Engineer: What surface of the target does the binder cover?

Analyst: Two helices and neighbouring loops of catechol 2,3-dioxygenase from Rhodobacterales, a patch of small nonpolar side chains bordered by charged ones. The structures and binding effects here are all predictions, not measurements.

Engineer: The target sequence is: MTAYLEHANVTVSNPEQTAAWMEDIFGWKIRWQGDAMESGHTIHIGSETSYVALYAPDASPTNGPRSYDTRGGLNHLALVVDDFEDTRAKVIAAGFTPGDIHSYEPGQRFYFKDDNNIEFEVVHYGTPPLT

The starting minibinder, our first baseline, is: NEKLEELRENLENLLEEKEEMIAFFGRVVTNAAALIEEFEEAGDDEKAEELLRFLIRHTRVFIKSMARIEKKIERVEEKIEEEEEREGGGEGRQ

The predicted pose of the binder on its target:
């Protein structure tokens, strides 16, 4: 039996707003929400097999140190999507600025940061790299 | 007073968050409106309508989020006033 990655937990300031754009861009659904164990609010949003836990503390959260320079930092979450260009347009519509498109083997990808400074990698496989 | 300092810092953070929310929503409106226009000019009415629904939904979320943060600000402001009265109680005997 092999374990699978069921969820990641990240801190956000406005979980309803983050869940809304995740629904629109990634096609995810809220699986559960409620008060966190000690304080704050949590929304679980994802697919049938995996999700992201959006934890919002009662006090306004702040940005942490640069994750790429920090042991234990979360550098990005990667999502595979079916319609690469549609996803990119929705990222722009959500108020984010996607980075350049990279055509590496395999597939294509771009990155964006959300309003919580969480980096997402959007990946589409099956498109051959440009030569 | 440590309690007052914590409350004032909390208020400052909430006001900052509120301003960030407004600026962020402004980018959503600007970007979505521009893309809607582009899809309409290209004759892709389905994508334009999808983005319009997206914009309407995000407007509703923004309105609710704004109401929530305004309530938080009001509560912190009330606590600051209460704590300031507690500290000033010996001065205002009349």
């Amino acid at each position: 039996m092999t374990a699978y990655l069921e969820h990641a937990n990240v801190t956000v300031s406005n979980p309803e707003q983050t869940a809304a754009w995740m629904e629109d861009i990634f096609g995810w659904k809220i699986r559960w929400q409620g008060d966190a164990m000690e304080s704050g609010h949590t929304i679980h949003i994802g697919s049938e097999t995996s999700y992201v836990a959006l934890y919002a503390p009662d006090a306004s959260p702040t940005n942490g140190p640069r994750s790429y320079d920090t042991r234990g930092g979360l550098n990005h979450l990667a999502l595979v999507v079916d319609d690469f260009e549609d996803t990119r347009a929705k990222v722009i519509a959500a108020g984010f600025t996607p980075g350049d498109i990279h055509s590496y083997e395999p597939g294509q990808r771009f990155y964006f940061k959300d309003d919580n400074n969480i980096e997402f990698e959007v990946v589409h496989y099956g498109t051959p790299p440009l030569t | 007073n440590e309690k007052l300092e914590e409350l004032r810092e909390n208020l400052e953070n909430l006001l900052e968050e509120k301003e960030e929310m407004i600026a962020f929503f402004g980018r959503v409106v600007t970007n979505a409106a521009a893309l809607i226009e582009e899809f309409e000019e290209a004759g892709d009415d389905e994508k334009a309508e999808e983005l319009l629904r997206f914009l309407i939904r995000h407007t509703r979320v923004f309105i609710k989020s704004m109401a929530r943060i305004e309530k938080k600000i009001e509560r912190v402001e009330e606590k600051i006033e209460e704590e300031e009265e507690r500290e000033g109680g010996g001065e205002g005997r009349q």

What happens with R27D and V28D in binder helix 1?

Analyst: Predicted binding is much weaker, with no reliable pose. Binder Arg27 hydrogen-bonds to the target's Gly95 backbone, and Val28 rests on target Ala94. Aspartate cannot donate that bond and suits nonpolar surfaces poorly, so either swap could be responsible.

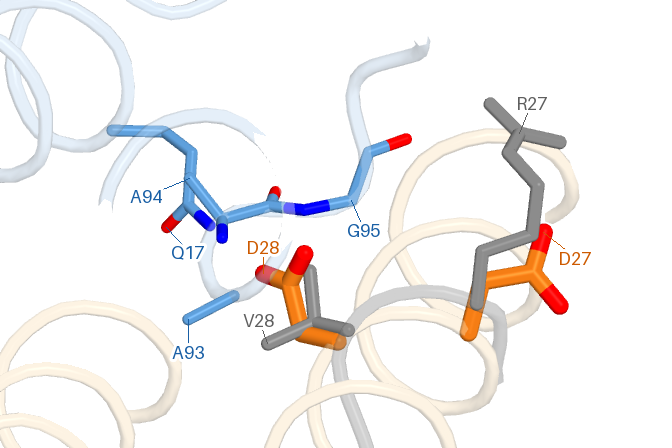
V28D and R27D near target Ala94 and Gly95, with old side chains gray, new ones orange and target residues blue. The close-ups each come from a single predicted structure, whose polar contacts are dashed; only those that persist from model to model count as bonds in the text.

Engineer: And N31E in helix 1 with H58L in helix 2?

Analyst: That design is far inferior by the score, and its placement is uncertain. The pair gives up binder Asn31's hydrogen bond to the target's Ile92 backbone and binder His58's to target Asp24. Their effects can't be separated here.

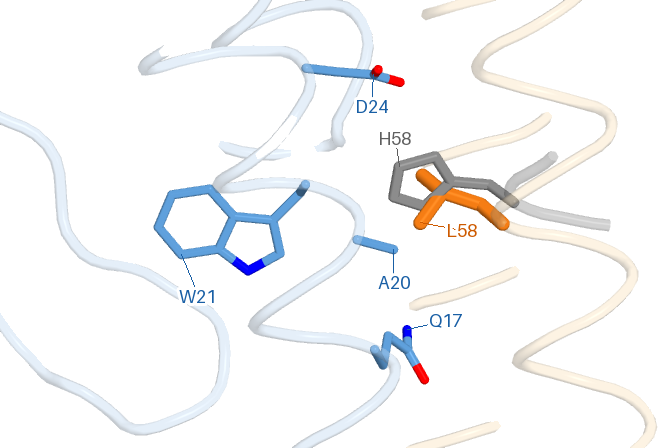
H58L near target Ala20, Trp21 and Asp24.

Engineer: What about N10D with K64R?

Analyst: It is predicted to bind better and becomes the baseline. Binder position 10 has no lasting contact either way. In helix 2, Arg64 forms a salt bridge to target Glu16 that lysine lacks, a plausible though not isolated cause.

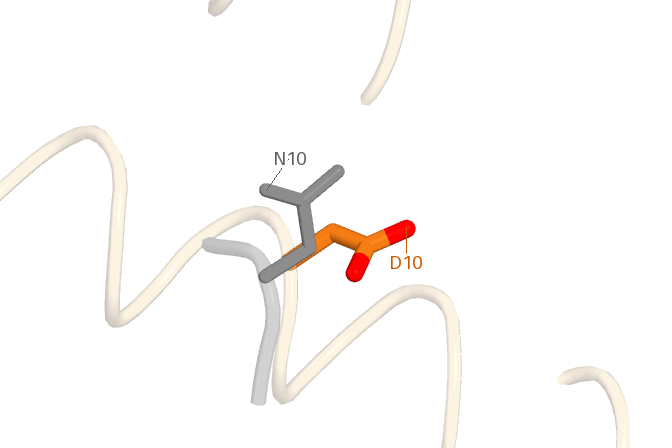
N10D, with no target residue close enough to draw.

Engineer: How do E17M and R57P fare?

Analyst: Predicted binding is far weaker. Binder Met17 lies against target Ser60 without glutamate's hydrogen bond. Binder Pro57 only grazes target Asp24, losing arginine's salt bridges to it and Glu23. Proline may also distort helix 2.

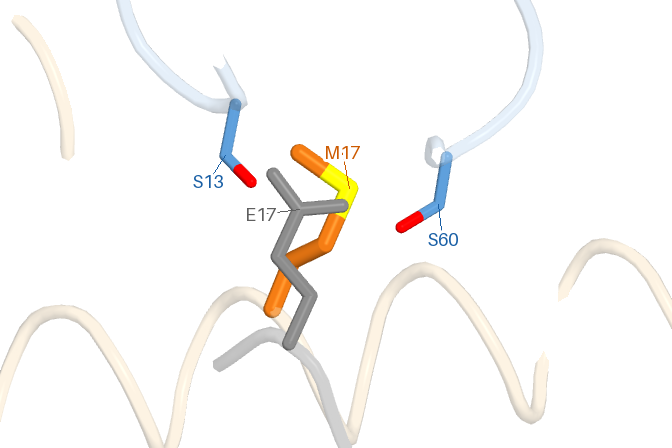
E17M near target Ser13 and Ser60.

Engineer: What do L35H and K72L do?

Analyst: The design is predicted to bind much worse, without a dependable pose. Binder Leu35, in helix 1, covers target Ile92 and Ala93, while Lys72, in helix 2, just brushes target Asp58. I suspect polar histidine on that nonpolar patch, but both swaps could matter.

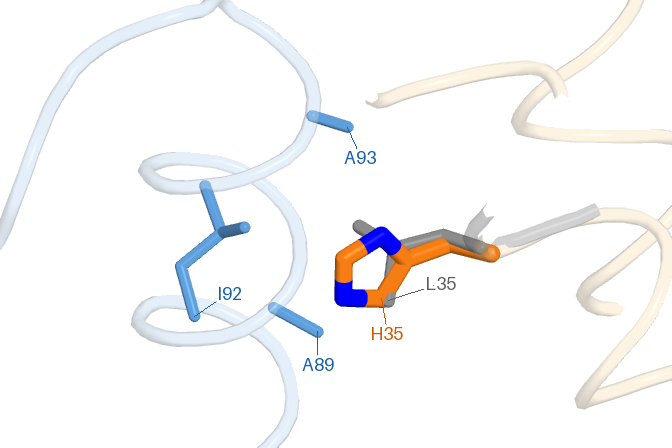
L35H near target Ala89, Ile92 and Ala93.

Engineer: And R57F with K72L?

Analyst: By the score it is far inferior, again with no settled pose. Phenylalanine at binder position 57 cannot pair with target Glu23 and Asp24 as arginine does. Still, this design shares K72L with the previous one, which clouds the blame.

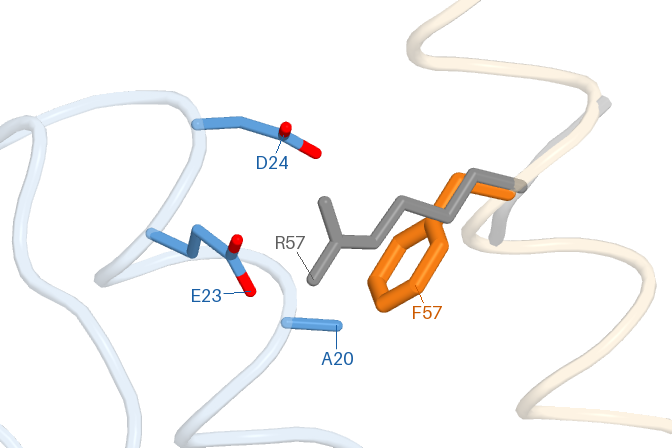
R57F laid onto the earlier design's pose, near target Ala20, Glu23 and Asp24.

Engineer: What about F54V and R57D, both in helix 2?

Analyst: Predicted binding is much weaker. Binder Phe54 spans target Asp24, Ala93 and Ala94, whereas valine reaches only Asp24. Binder Asp57 sets a negative charge beside that same acid, probably turning attraction into repulsion. Binder His58 also loses touch with target Ala20.

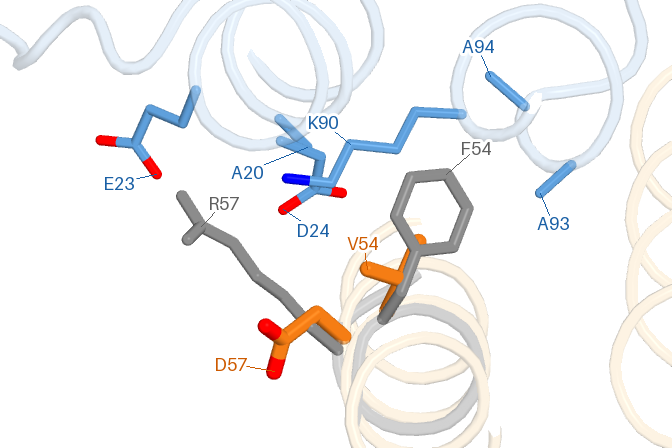
F54V and R57D near target Glu23, Asp24, Ala93 and Ala94.

Engineer: How does R57H do with E81A?

Analyst: This design is superior by the score, so both swaps carry forward. Binder His57 replaces the salt bridges with hydrogen bonds to target Glu23 and Asp24, and lies against both and Ala20. Its compact polar ring may fit more snugly. Binder position 81 has no steady contact, though a contribution remains possible.

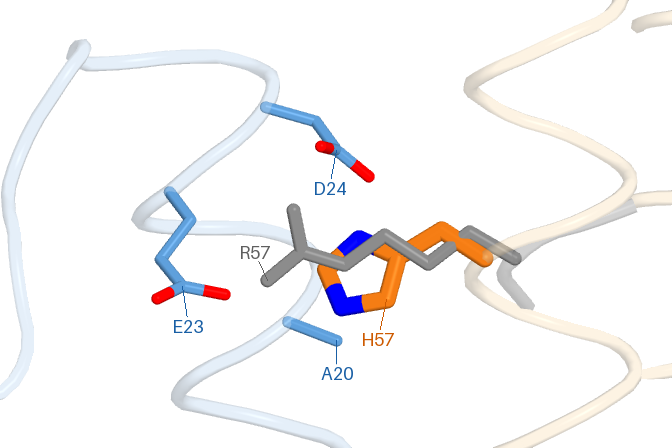
R57H near target Ala20, Glu23 and Asp24.

Engineer: What does F54V do alone?

Analyst: It is predicted to bind worse. The shorter side chain gives up target Ala93 and Ala94, probably leaving a gap, and binder Arg27 loses its hydrogen bond to the target's Gly95 backbone.

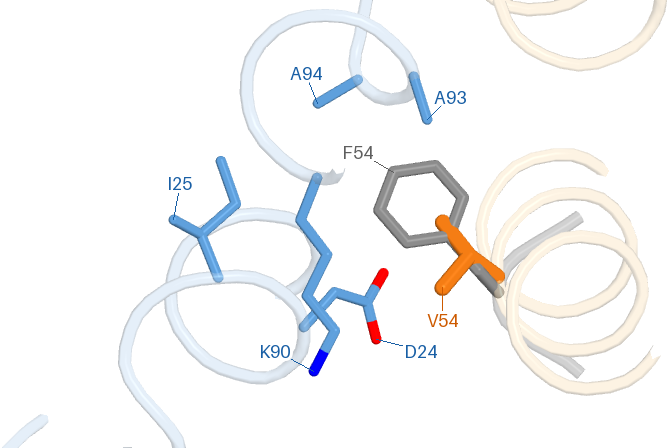
F54V near target Asp24, Ala93 and Ala94.

Engineer: And S65L, further along helix 2?

Analyst: Predicted binding is weaker. Binder Ser65 hydrogen-bonds to Asn14 in a target loop. Leucine touches target Asn14 and Gln17 but cannot make that bond, apparently a poor trade among polar neighbours.

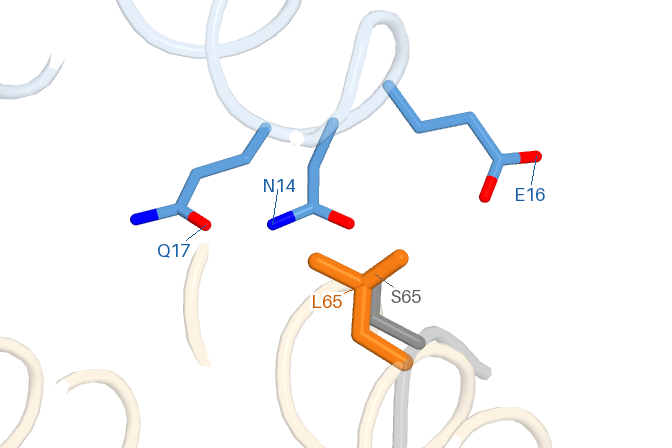
S65L near target Asn14, Glu16 and Gln17.

Engineer: Suppose S65L comes with F24H in helix 1?

Analyst: The design is about level by the score, so the baseline stays. Binder Phe24 contacts target Gln17, Trp21, Phe96 and Asp115. Histidine instead sits on Gly95 and Phe96 and hydrogen-bonds to the target's Ala94 backbone. That seems to offset the cost of S65L.

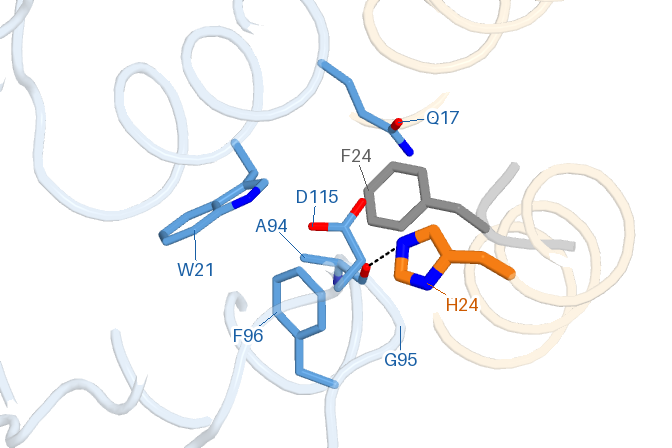
F24H near target Ala94, Gly95 and Phe96.

Engineer: What about F54V together with H58L?

Analyst: Predicted binding is stronger, making this the baseline. Binder Val54 again touches only target Asp24. Binder Leu58 loses histidine's hydrogen bond to Asp24 but keeps target Ala20 and Trp21 and adds Ala94. Binder Ala32 and Leu35 also gain target Ala93 and Ala89, respectively.

Since F54V alone hurts, H58L helps in this setting, perhaps by filling space that phenylalanine vacates. Its earlier setback may reflect N31E or crowding by binder Phe54.

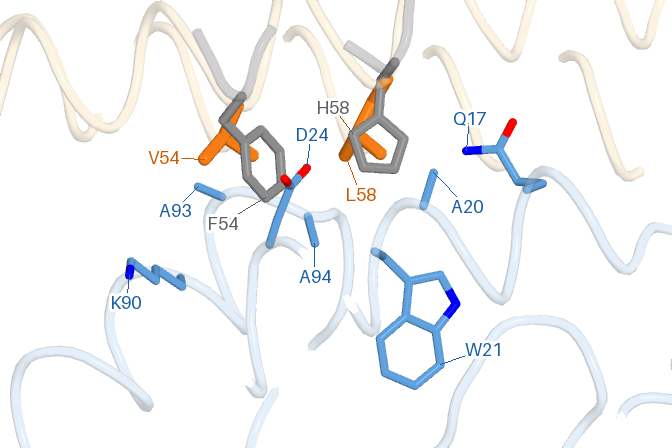
H58L and F54V near target Ala20, Trp21, Asp24 and Ala94.

Engineer: Does D10E change anything?

Analyst: Predicted binding is essentially unchanged, and the baseline keeps aspartate. Neither acid at this helix 1 position holds a steady contact with the target.

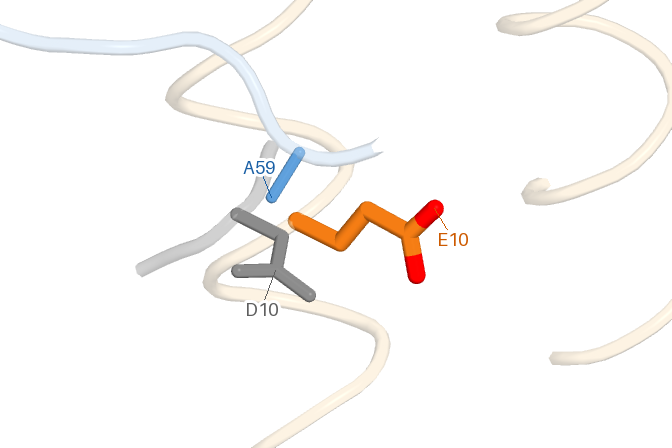
D10E near target Ala59.

Engineer: And F24H by itself?

Analyst: It is predicted to bind better and joins the baseline. Binder His24 gives up target Gln17 and Asp115, keeps Phe96, and gains Gly95 and the hydrogen bond to the Ala94 backbone. A ring that both packs and bonds seems to suit this spot, where the target helix gives way to a loop.

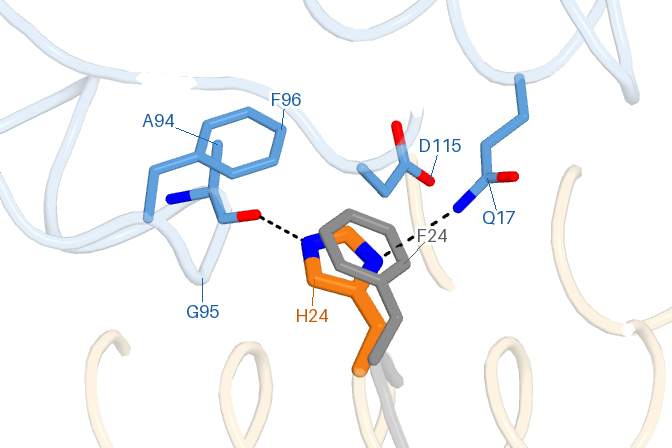
F24H near target Gln17, Ala94, Gly95, Phe96 and Asp115.

Engineer: How about E9Q and L14K in helix 1?

Analyst: They are roughly even by the score, so neither is kept. Binder position 9 stays out of contact. Binder Lys14 trades leucine's packing on target Ser60 for hydrogen bonds to it and the Asp58 backbone, and binder Asp10 gains target Ala59 and Ser60. The contacts don't explain why no benefit follows.

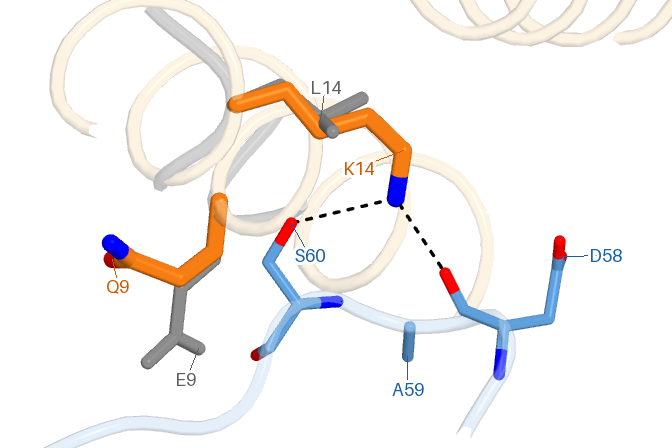
L14K and E9Q near target Asp58, Ala59 and Ser60.

Engineer: What comes of L58N with R64K?

Analyst: That design is inferior by the score. Binder Asn58 only skims target Ala94, abandoning leucine's contacts with Ala20 and Trp21, and binder Lys64 loses the salt bridge to target Glu16. Either loss could account for it.

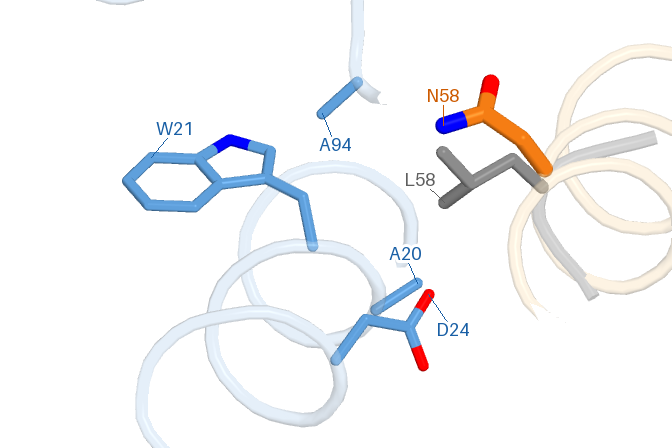
L58N near target Ala20, Trp21 and Ala94.

Engineer: And E9Q with K18E?

Analyst: It is predicted to bind about as well, leaving the baseline in place. Neither helix 1 position engages the target steadily before or after, which may be why the charge changes matter little.

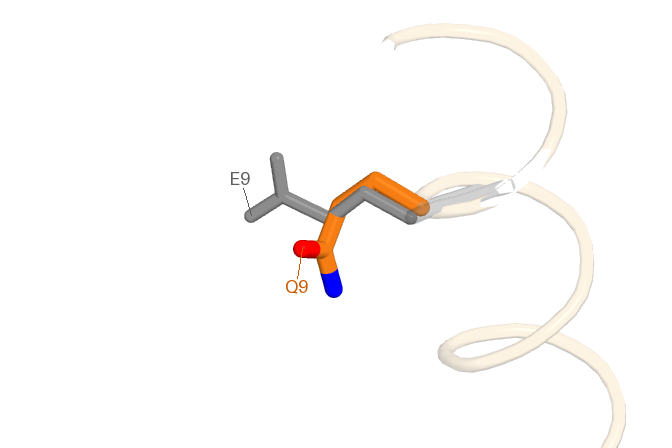
E9Q, with no target residue near enough to draw.

Engineer: What about E17D with E84R?

Analyst: Predicted binding holds about steady, and the baseline stands. Binder Asp17 retains the hydrogen bond to target Ser60, though the shorter acid no longer reaches Ser13. Binder position 84, in helix 2, has no lasting contact with either side chain.

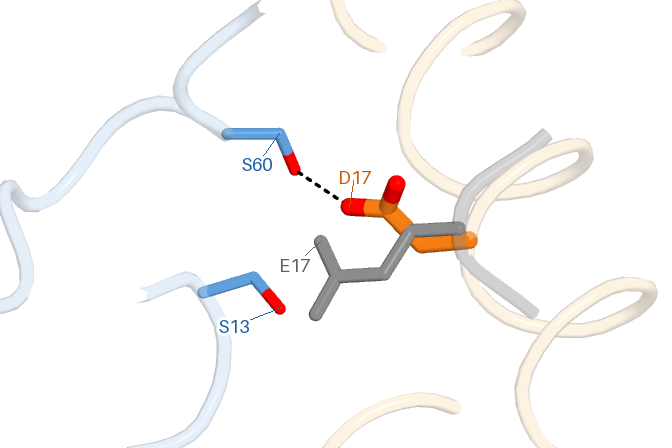
E17D near target Ser13 and Ser60.

Engineer: Which design is best overall?

Analyst: The one carrying N10D, F24H, F54V, R57H, H58L, K64R and E81A. It is predicted to bind far better than the start, with a confidently modelled interface.

Its sequence is: NEKLEELREDLENLLEEKEEMIAHFGRVVTNAAALIEEFEEAGDDEKAEELLRVLIHLTRVFIRSMARIEKKIERVEEKIAEEEEREGGGEGRQ

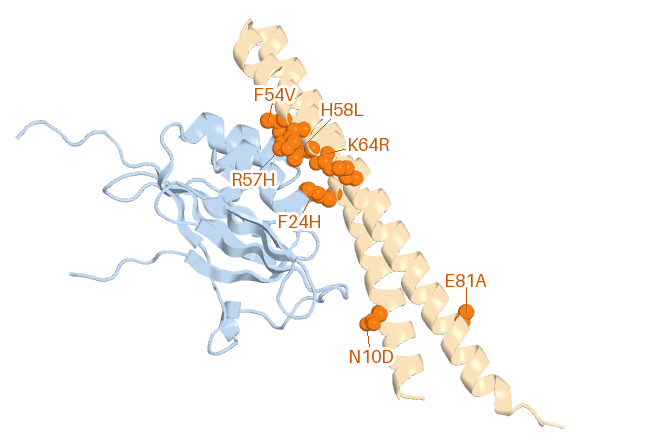
The final complex, with the target pale blue, the binder pale orange and side chains that differ from the start as orange spheres.

Engineer: So what does this target want from a binder?

Analyst: The predictions favor a nonpolar centre with polar partners around it. Binder Leu58, alongside the small Val54, covers target Ala20, Trp21 and Ala94, while binder Val28, Ala32 and Leu35 lie along the helix from target Ala89 to Ala94. Binder His24, Arg27 and Asn31 hydrogen-bond to the target backbone at Ala94, Gly95 and Ile92.

At the edges, they favor binder His57 against target Asp24, Arg64 against target Glu16 and Ser65 against target Asn14. Either acid serves at binder position 17, facing target Ser60.

They disfavor leucine at binder position 65 and shrinking position 54 while 58 remains histidine. On evidence from paired swaps only, they also argue against acids at binder positions 27, 28 and 31, polar side chains at 35, asparagine at 58, and aspartate, proline or phenylalanine at 57.